The binder covers a mostly helical surface of a DUF2867 domain-containing protein from the Terrabacteria group, where a hydrophobic patch adjoins a cluster of arginines. All structures and outcomes here are computed predictions, and none comes from an experiment.

Target: MHADPPPHLDEHATVIAAQADDVWRGLCAELERSFSRVPAAVYARLVGADDTRSAGPRPLAEGSAFPGFRVLVASPGEELALQGRHRFSSYLLIFRLEPDGPGRTRLRAESRAAFPGRAGRAYRRIVFGSGGHAVGMRRLLAGVRRASERPGR

Starting binder, a 63-residue minibinder with three helices: SKKLLIKLVLILAFFLIYIFDDDEEEYVKELSGEERKKYEKWKKRMIKMFEKLFKAYIKEAKK

In silico complex, binder last:
Amino acid sequence: MHADPPPHLDEHATVIAAQADDVWRGLCAELERSFSRVPAAVYARLVGADDTRSAGPRPLAEGSAFPGFRVLVASPGEELALQGRHRFSSYLLIFRLEPDGPGRTRLRAESRAAFPGRAGRAYRRIVFGSGGHAVGMRRLLAGVRRASERPGR
Amino acid sequence: SKKLLIKLVLILAFFLIYIFDDDEEEYVKELSGEERKKYEKWKKRMIKMFEKLFKAYIKEAKK
């Protein structure tokens, strides 16, 4: 990640009634579950992603991969940065955990992306300009909240 | 081009399959009435966009 990152695209945030350690576990679990599902794996192959299947260390750490993503930075309880590249886009998805008062954590998800050429611009319009990315991110964060606020038993 | 169009149709199809799966019910349960209305309106727009893109591909395929 020492080359210039892709441009900032958007940011989504939610406040979770859980400590950072629980939010971290919920985040990693939800990312794995969400992006390793069959439709996501097919999507990754269809767009020609660099990473198309689960690989590398678990729990998620630097170098871990799942469809569409590879972990660039993993600072447990603080920051998880994912990178991806495919035919239509190169991107980062950066999750930051911040204190938000007693027993609460703010989870921020920043997306950065570039969309090269005419194909990339068409892709951006369909997936991002449509609101699809924003809905996907809101669903992801809601899933993380649910997973984090229900401690594993 | 026809090649790009079919690619985009397939990309959108699998995006929609991914987003409208079993997880959708858990998400929708947590929405307010207003949020749910916005979400349903957005879904209708996405289906219409898919239909438009698919029709554009078919039109190009007939040339």

Each variant mutates the parent sequence, the best binder so far.

## L4→M + F14→E

In the first helix, L4 touches target F88 and A119, and F14 touches target V42 and L46. Would we regret ordering L4→M + F14→E?

Probably, since predicted binding weakens. M4 keeps both partners, while E14 meets target V42 and Y43. A charge on this hydrophobic surface may be costly, though either mutation could be responsible.

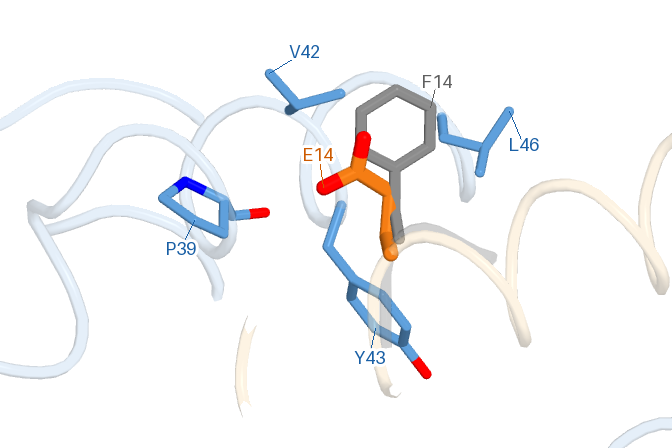
F14→E beside target P39, V42, Y43 and L46, with the old side chain gray, the new one orange and target residues blue. These views use one predicted model apiece and draw its polar contacts as dashes; the text goes by what most predictions agree on, which may be fewer bonds.

## F15→M + Y18→F

F15 rests against target Y43 and G132, while Y18 touches target A40 and hydrogen-bonds to S34. Does F15→M + Y18→F improve predicted binding?

Yes, and this becomes the parent sequence. M15 reaches target I126 and V127. F18 nestles against target P39, A40 and Y43, and its backbone hydrogen-bonds to R139. A flexible methionine and a ring without its hydroxyl may fit better, but they share the credit.

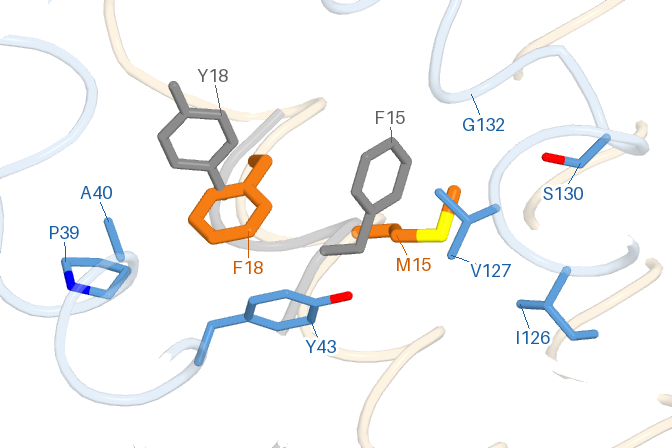
F15→M + Y18→F among target P39, A40, Y43, I126 and V127.

## E24→D + Y27→Q

In the second helix, E24 touches target R139, and Y27 lies against target R138, R139 and A142. How does E24→D + Y27→Q affect complex formation?

It is predicted to be strongly disfavoured. The model cannot place the binder confidently, so contacts offer no explanation. Losing the broad tyrosine ring is one possibility.

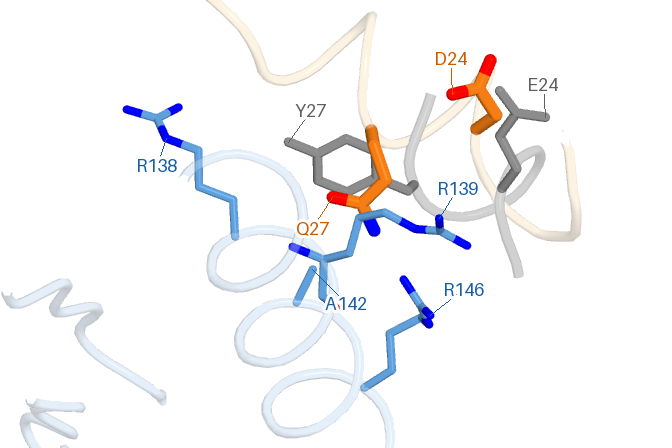
E24→D + Y27→Q near target R138, R139 and A142.

## L10→Y + E30→Q

L10 touches target L46, and binder E30 forms salt bridges with target R145 and R146. Is L10→Y + E30→Q an order we would regret?

Probably, as modelled binding declines. Y10 still meets target L46, but Q30 only grazes the arginines. The missing charge is the likelier cause.

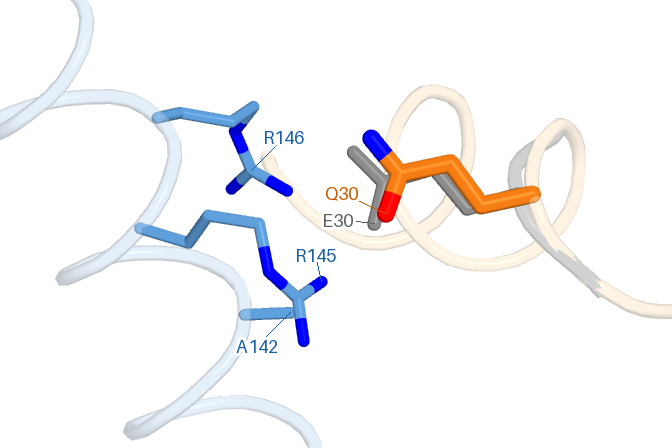
E30→Q beside target R145 and R146.

## Y27→F + E30→L

Y27 covers target R138, R139 and A142, near binder E30's two salt bridges. Is binding predicted to improve with Y27→F + E30→L?

No, it falls sharply. F27 keeps the two arginines but loses target A142, which L30 only brushes. The salt bridges vanish again, although the lost hydroxyl may also matter.

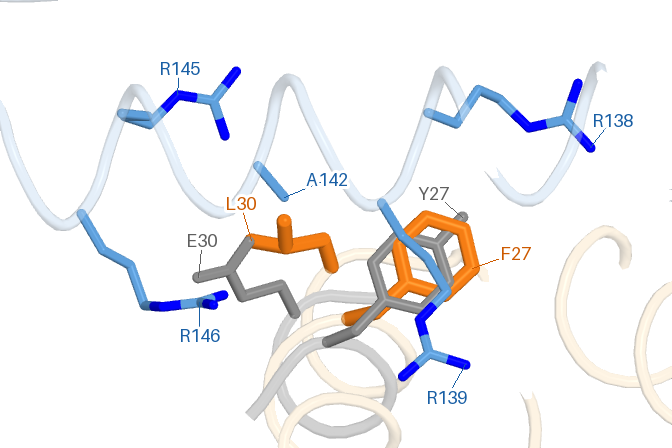
Y27→F + E30→L facing target R138, R139, A142, R145 and R146.

## L4→I + E24→V

L4 now touches target A119, and E24 leans on target R139. What does L4→I + E24→V do to complex formation?

The prediction turns heavily against it. I4 finds no stable partner, and V24 meets target R139 without a complementary charge. Either a poorer shape or the lost acid could explain this.

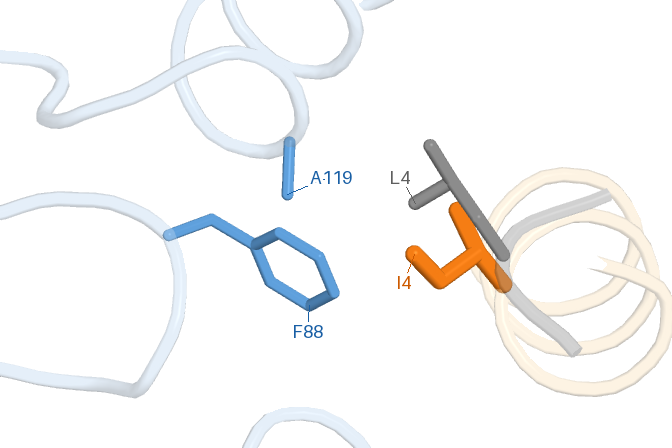
L4→I near target F88 and A119.

## I11→F + W42→V

I11 sits among target Y43, V47, F88 and Y123. In the third helix, W42 covers target G131, G132 and V135 and hydrogen-bonds to the S130 backbone. Would we regret I11→F + W42→V?

Very likely, for predicted binding is much weaker. F11 trades target F88 for V127, while V42 loses target G132 and the hydrogen bond. The ring may crowd one site while valine underfills the other.

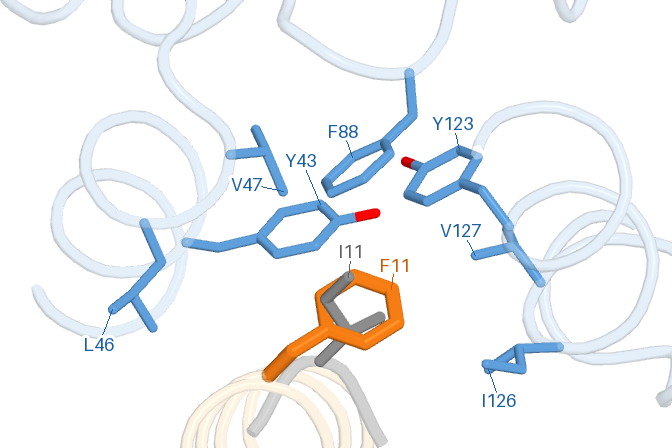
I11→F among target Y43, V47, F88, Y123 and V127.

## L4→K

L4 lies against target A119. Does L4→K strengthen modelled binding?

No, it weakens it greatly. K4 makes no lasting contact, and binder K7 and L8 lose target F88 and A122. This nonpolar spot seems poorly suited to a charged side chain.

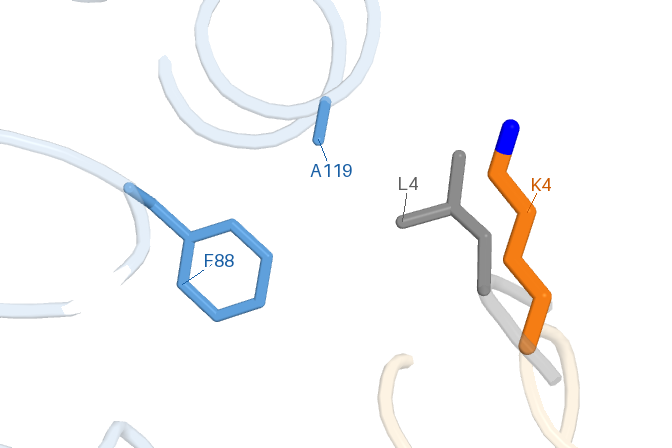
L4→K near target F88 and A119.

## K7→V + Y27→Q

K7 touches target F88, and Y27 spans target R138, R139 and A142. How does the complex fare with K7→V + Y27→Q?

Its formation is predicted to be far less favourable. Once more, no reliable binding arrangement emerges. Both variants containing Q27 behave this way, which casts suspicion on it without clearing V7.

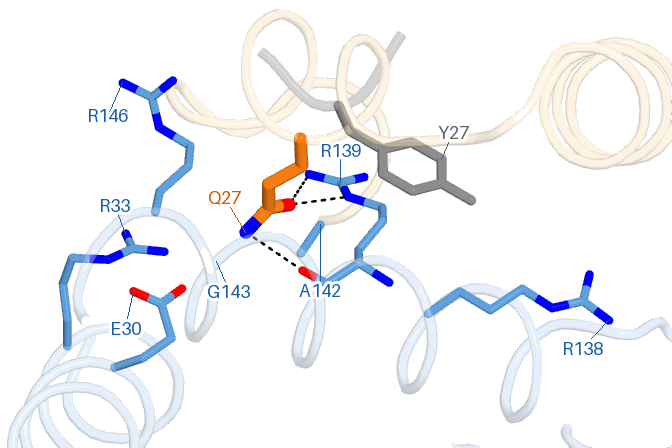
Y27→Q near target R138, R139 and A142.

## D22→F + E26→R

In the second helix, D22 forms a salt bridge with target R37, and E26 with target R146 and R150. Might we regret ordering D22→F + E26→R?

Very probably, since computed binding drops steeply. F22 scarcely reaches target R33, and R26 puts its positive charge beside target R146. Repulsion plausibly contributes.

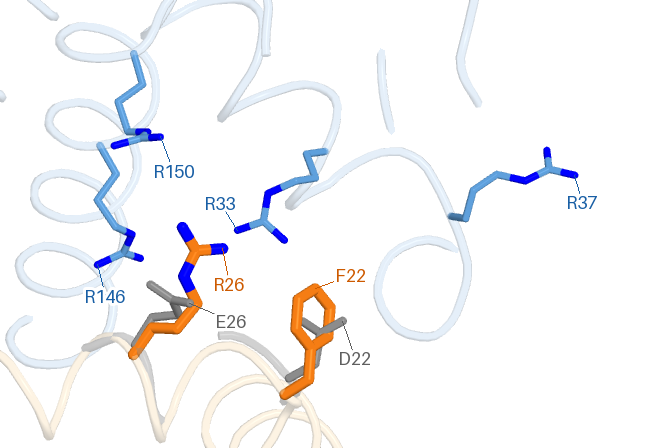
D22→F + E26→R near target R33, R37, R146 and R150.

## E26→S

E26 pairs with target R146 and R150. Does E26→S improve predicted binding?

No, it is roughly neutral, and the parent sequence stays. S26 still touches target R146 without either salt bridge. Those bridges appear dispensable, so their loss alone probably does not explain the previous variant.

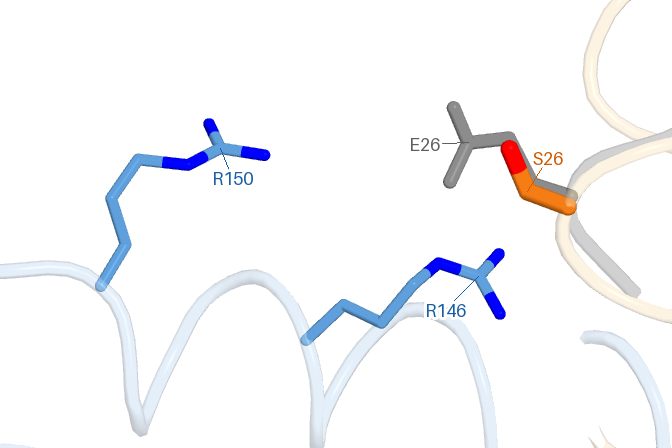
E26→S beside target R146 and R150.

## I19→D

At the end of the first helix, I19 hydrogen-bonds through its backbone to target R139. What happens to complex formation with I19→D?

It is predicted to be disfavoured. Despite its complementary charge, D19 hardly meets target R139, and the hydrogen bond disappears. Aspartate may disturb the backbone's position.

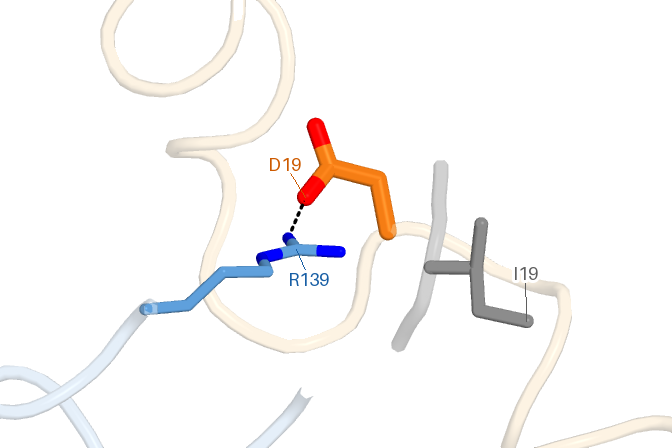
I19→D beside target R139.

## L4→Y

L4 contacts target A119. Is L4→Y something we would regret ordering?

Probably, because predicted binding worsens. Y4 keeps target A119, but binder K7 loses target F88. The bulkier ring may nudge this end of the helix out of place.

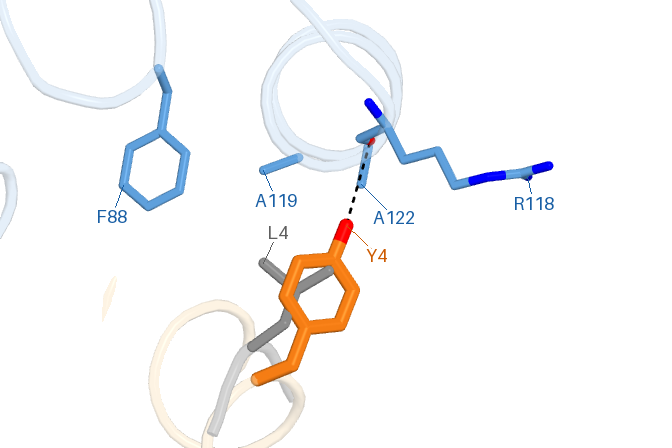
L4→Y among target F88, R118, A119 and A122.

## L4→W + D22→W

L4 touches target A119, and D22 pairs with target R37. Does L4→W + D22→W help modelled binding?

No, it makes it much worse. W4 touches target F88 and A119, and W22 hydrogen-bonds to target S34 and, through its backbone, R139. However, binder L8, F14 and M15 each lose a partner, suggesting that the large rings displace the first helix.

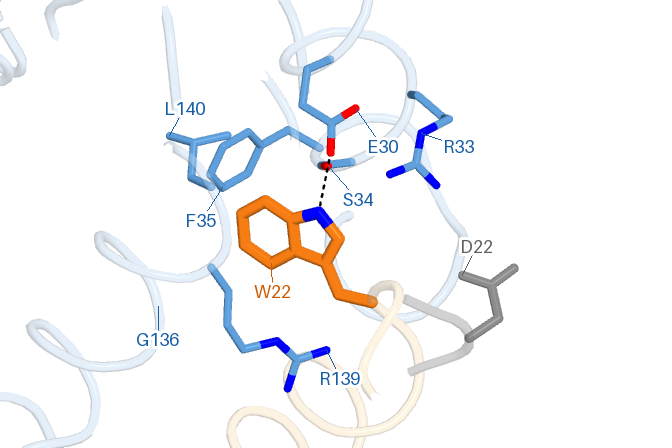
D22→W near target R33, S34 and R139, with the old binder laid onto the new pose.

## I11→L + F14→Y

I11 contacts target Y43, V47, F88 and Y123, while F14 covers target P39, V42, Y43 and L46. How does I11→L + F14→Y affect the complex?

Its formation is predicted to suffer badly. L11 loses target F88, and Y14 loses target P39 and Y43. Even conservative mutations seem to spoil this close fit, though their effects cannot be separated.

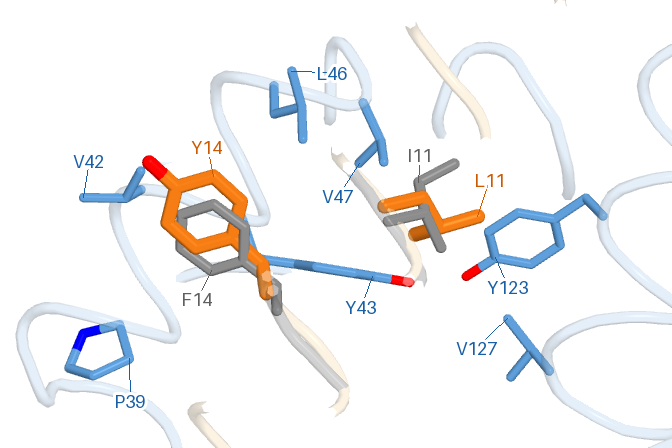
I11→L + F14→Y against target P39, V42, Y43, L46, V47 and Y123.

## E24→D

E24 touches target R139 without forming a salt bridge. Would we regret ordering E24→D alone?

No, predicted binding improves, and this becomes the parent sequence. D24 forms a salt bridge with target R139, as does binder D21, while D22 and D23 each lose one. The shorter side chain probably positions its charge better. This also implicates Y27→Q in the earlier paired result.

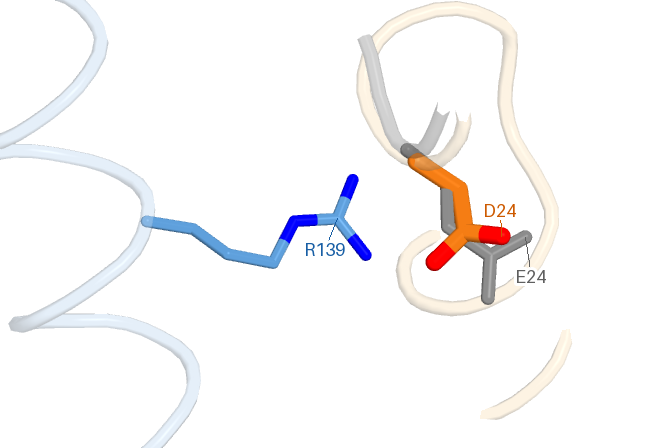
E24→D beside target R139.

## L10→E

L10 rests on target L46. Does L10→E improve computed binding?

No, it changes little, so the parent sequence stands. E10 still touches target L46, perhaps with its charge facing solvent. Such tolerance strengthens the suspicion that E30→Q accounts for the loss with L10→Y + E30→Q.

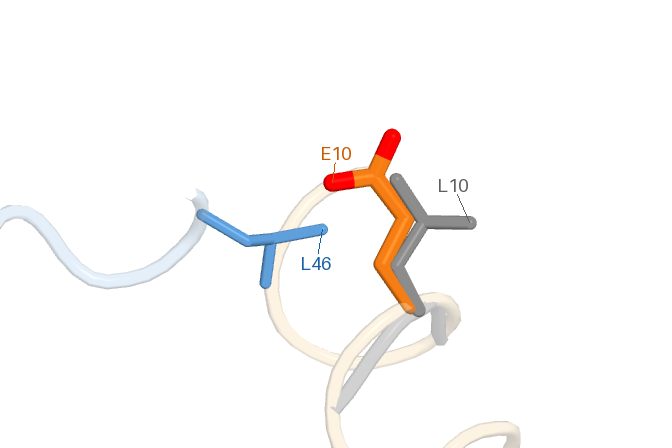
L10→E beside target L46.

## What the target wants

The best design carries F15→M + Y18→F + E24→D: SKKLLIKLVLILAFMLIFIFDDDDEEYVKELSGEERKKYEKWKKRMIKMFEKLFKAYIKEAKK

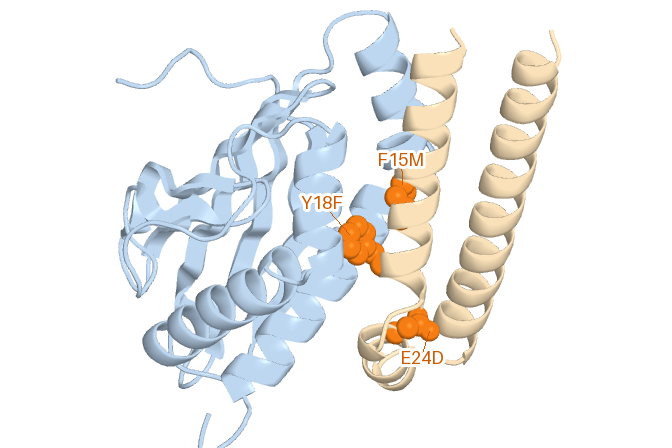
The final complex, with the target pale blue, the binder pale orange and side chains that differ from the start shown as orange spheres.

On the hydrophobic patch, the predictions favour a closely fitted, nonpolar first helix: leucine at binder position 4, isoleucine at 11 and 19, phenylalanine at 14 and 18, and methionine at 15. Binder W42 adds packing and a hydrogen bond. Much of this evidence comes from paired mutations.

Among the target's arginines, they favour aspartate at binder position 24 for R139, tyrosine at 27 against R138, R139 and A142, and glutamate at 30 for R145 and R146. Binder positions 10 and 26 tolerate glutamate and serine, respectively.

The predictions argue against charge or extra bulk at binder position 4, aspartate at 19 and glutamine at 27. More tentatively, they discourage acid at 14, large rings at 22, positive charge at 26 and losing the charge at 30.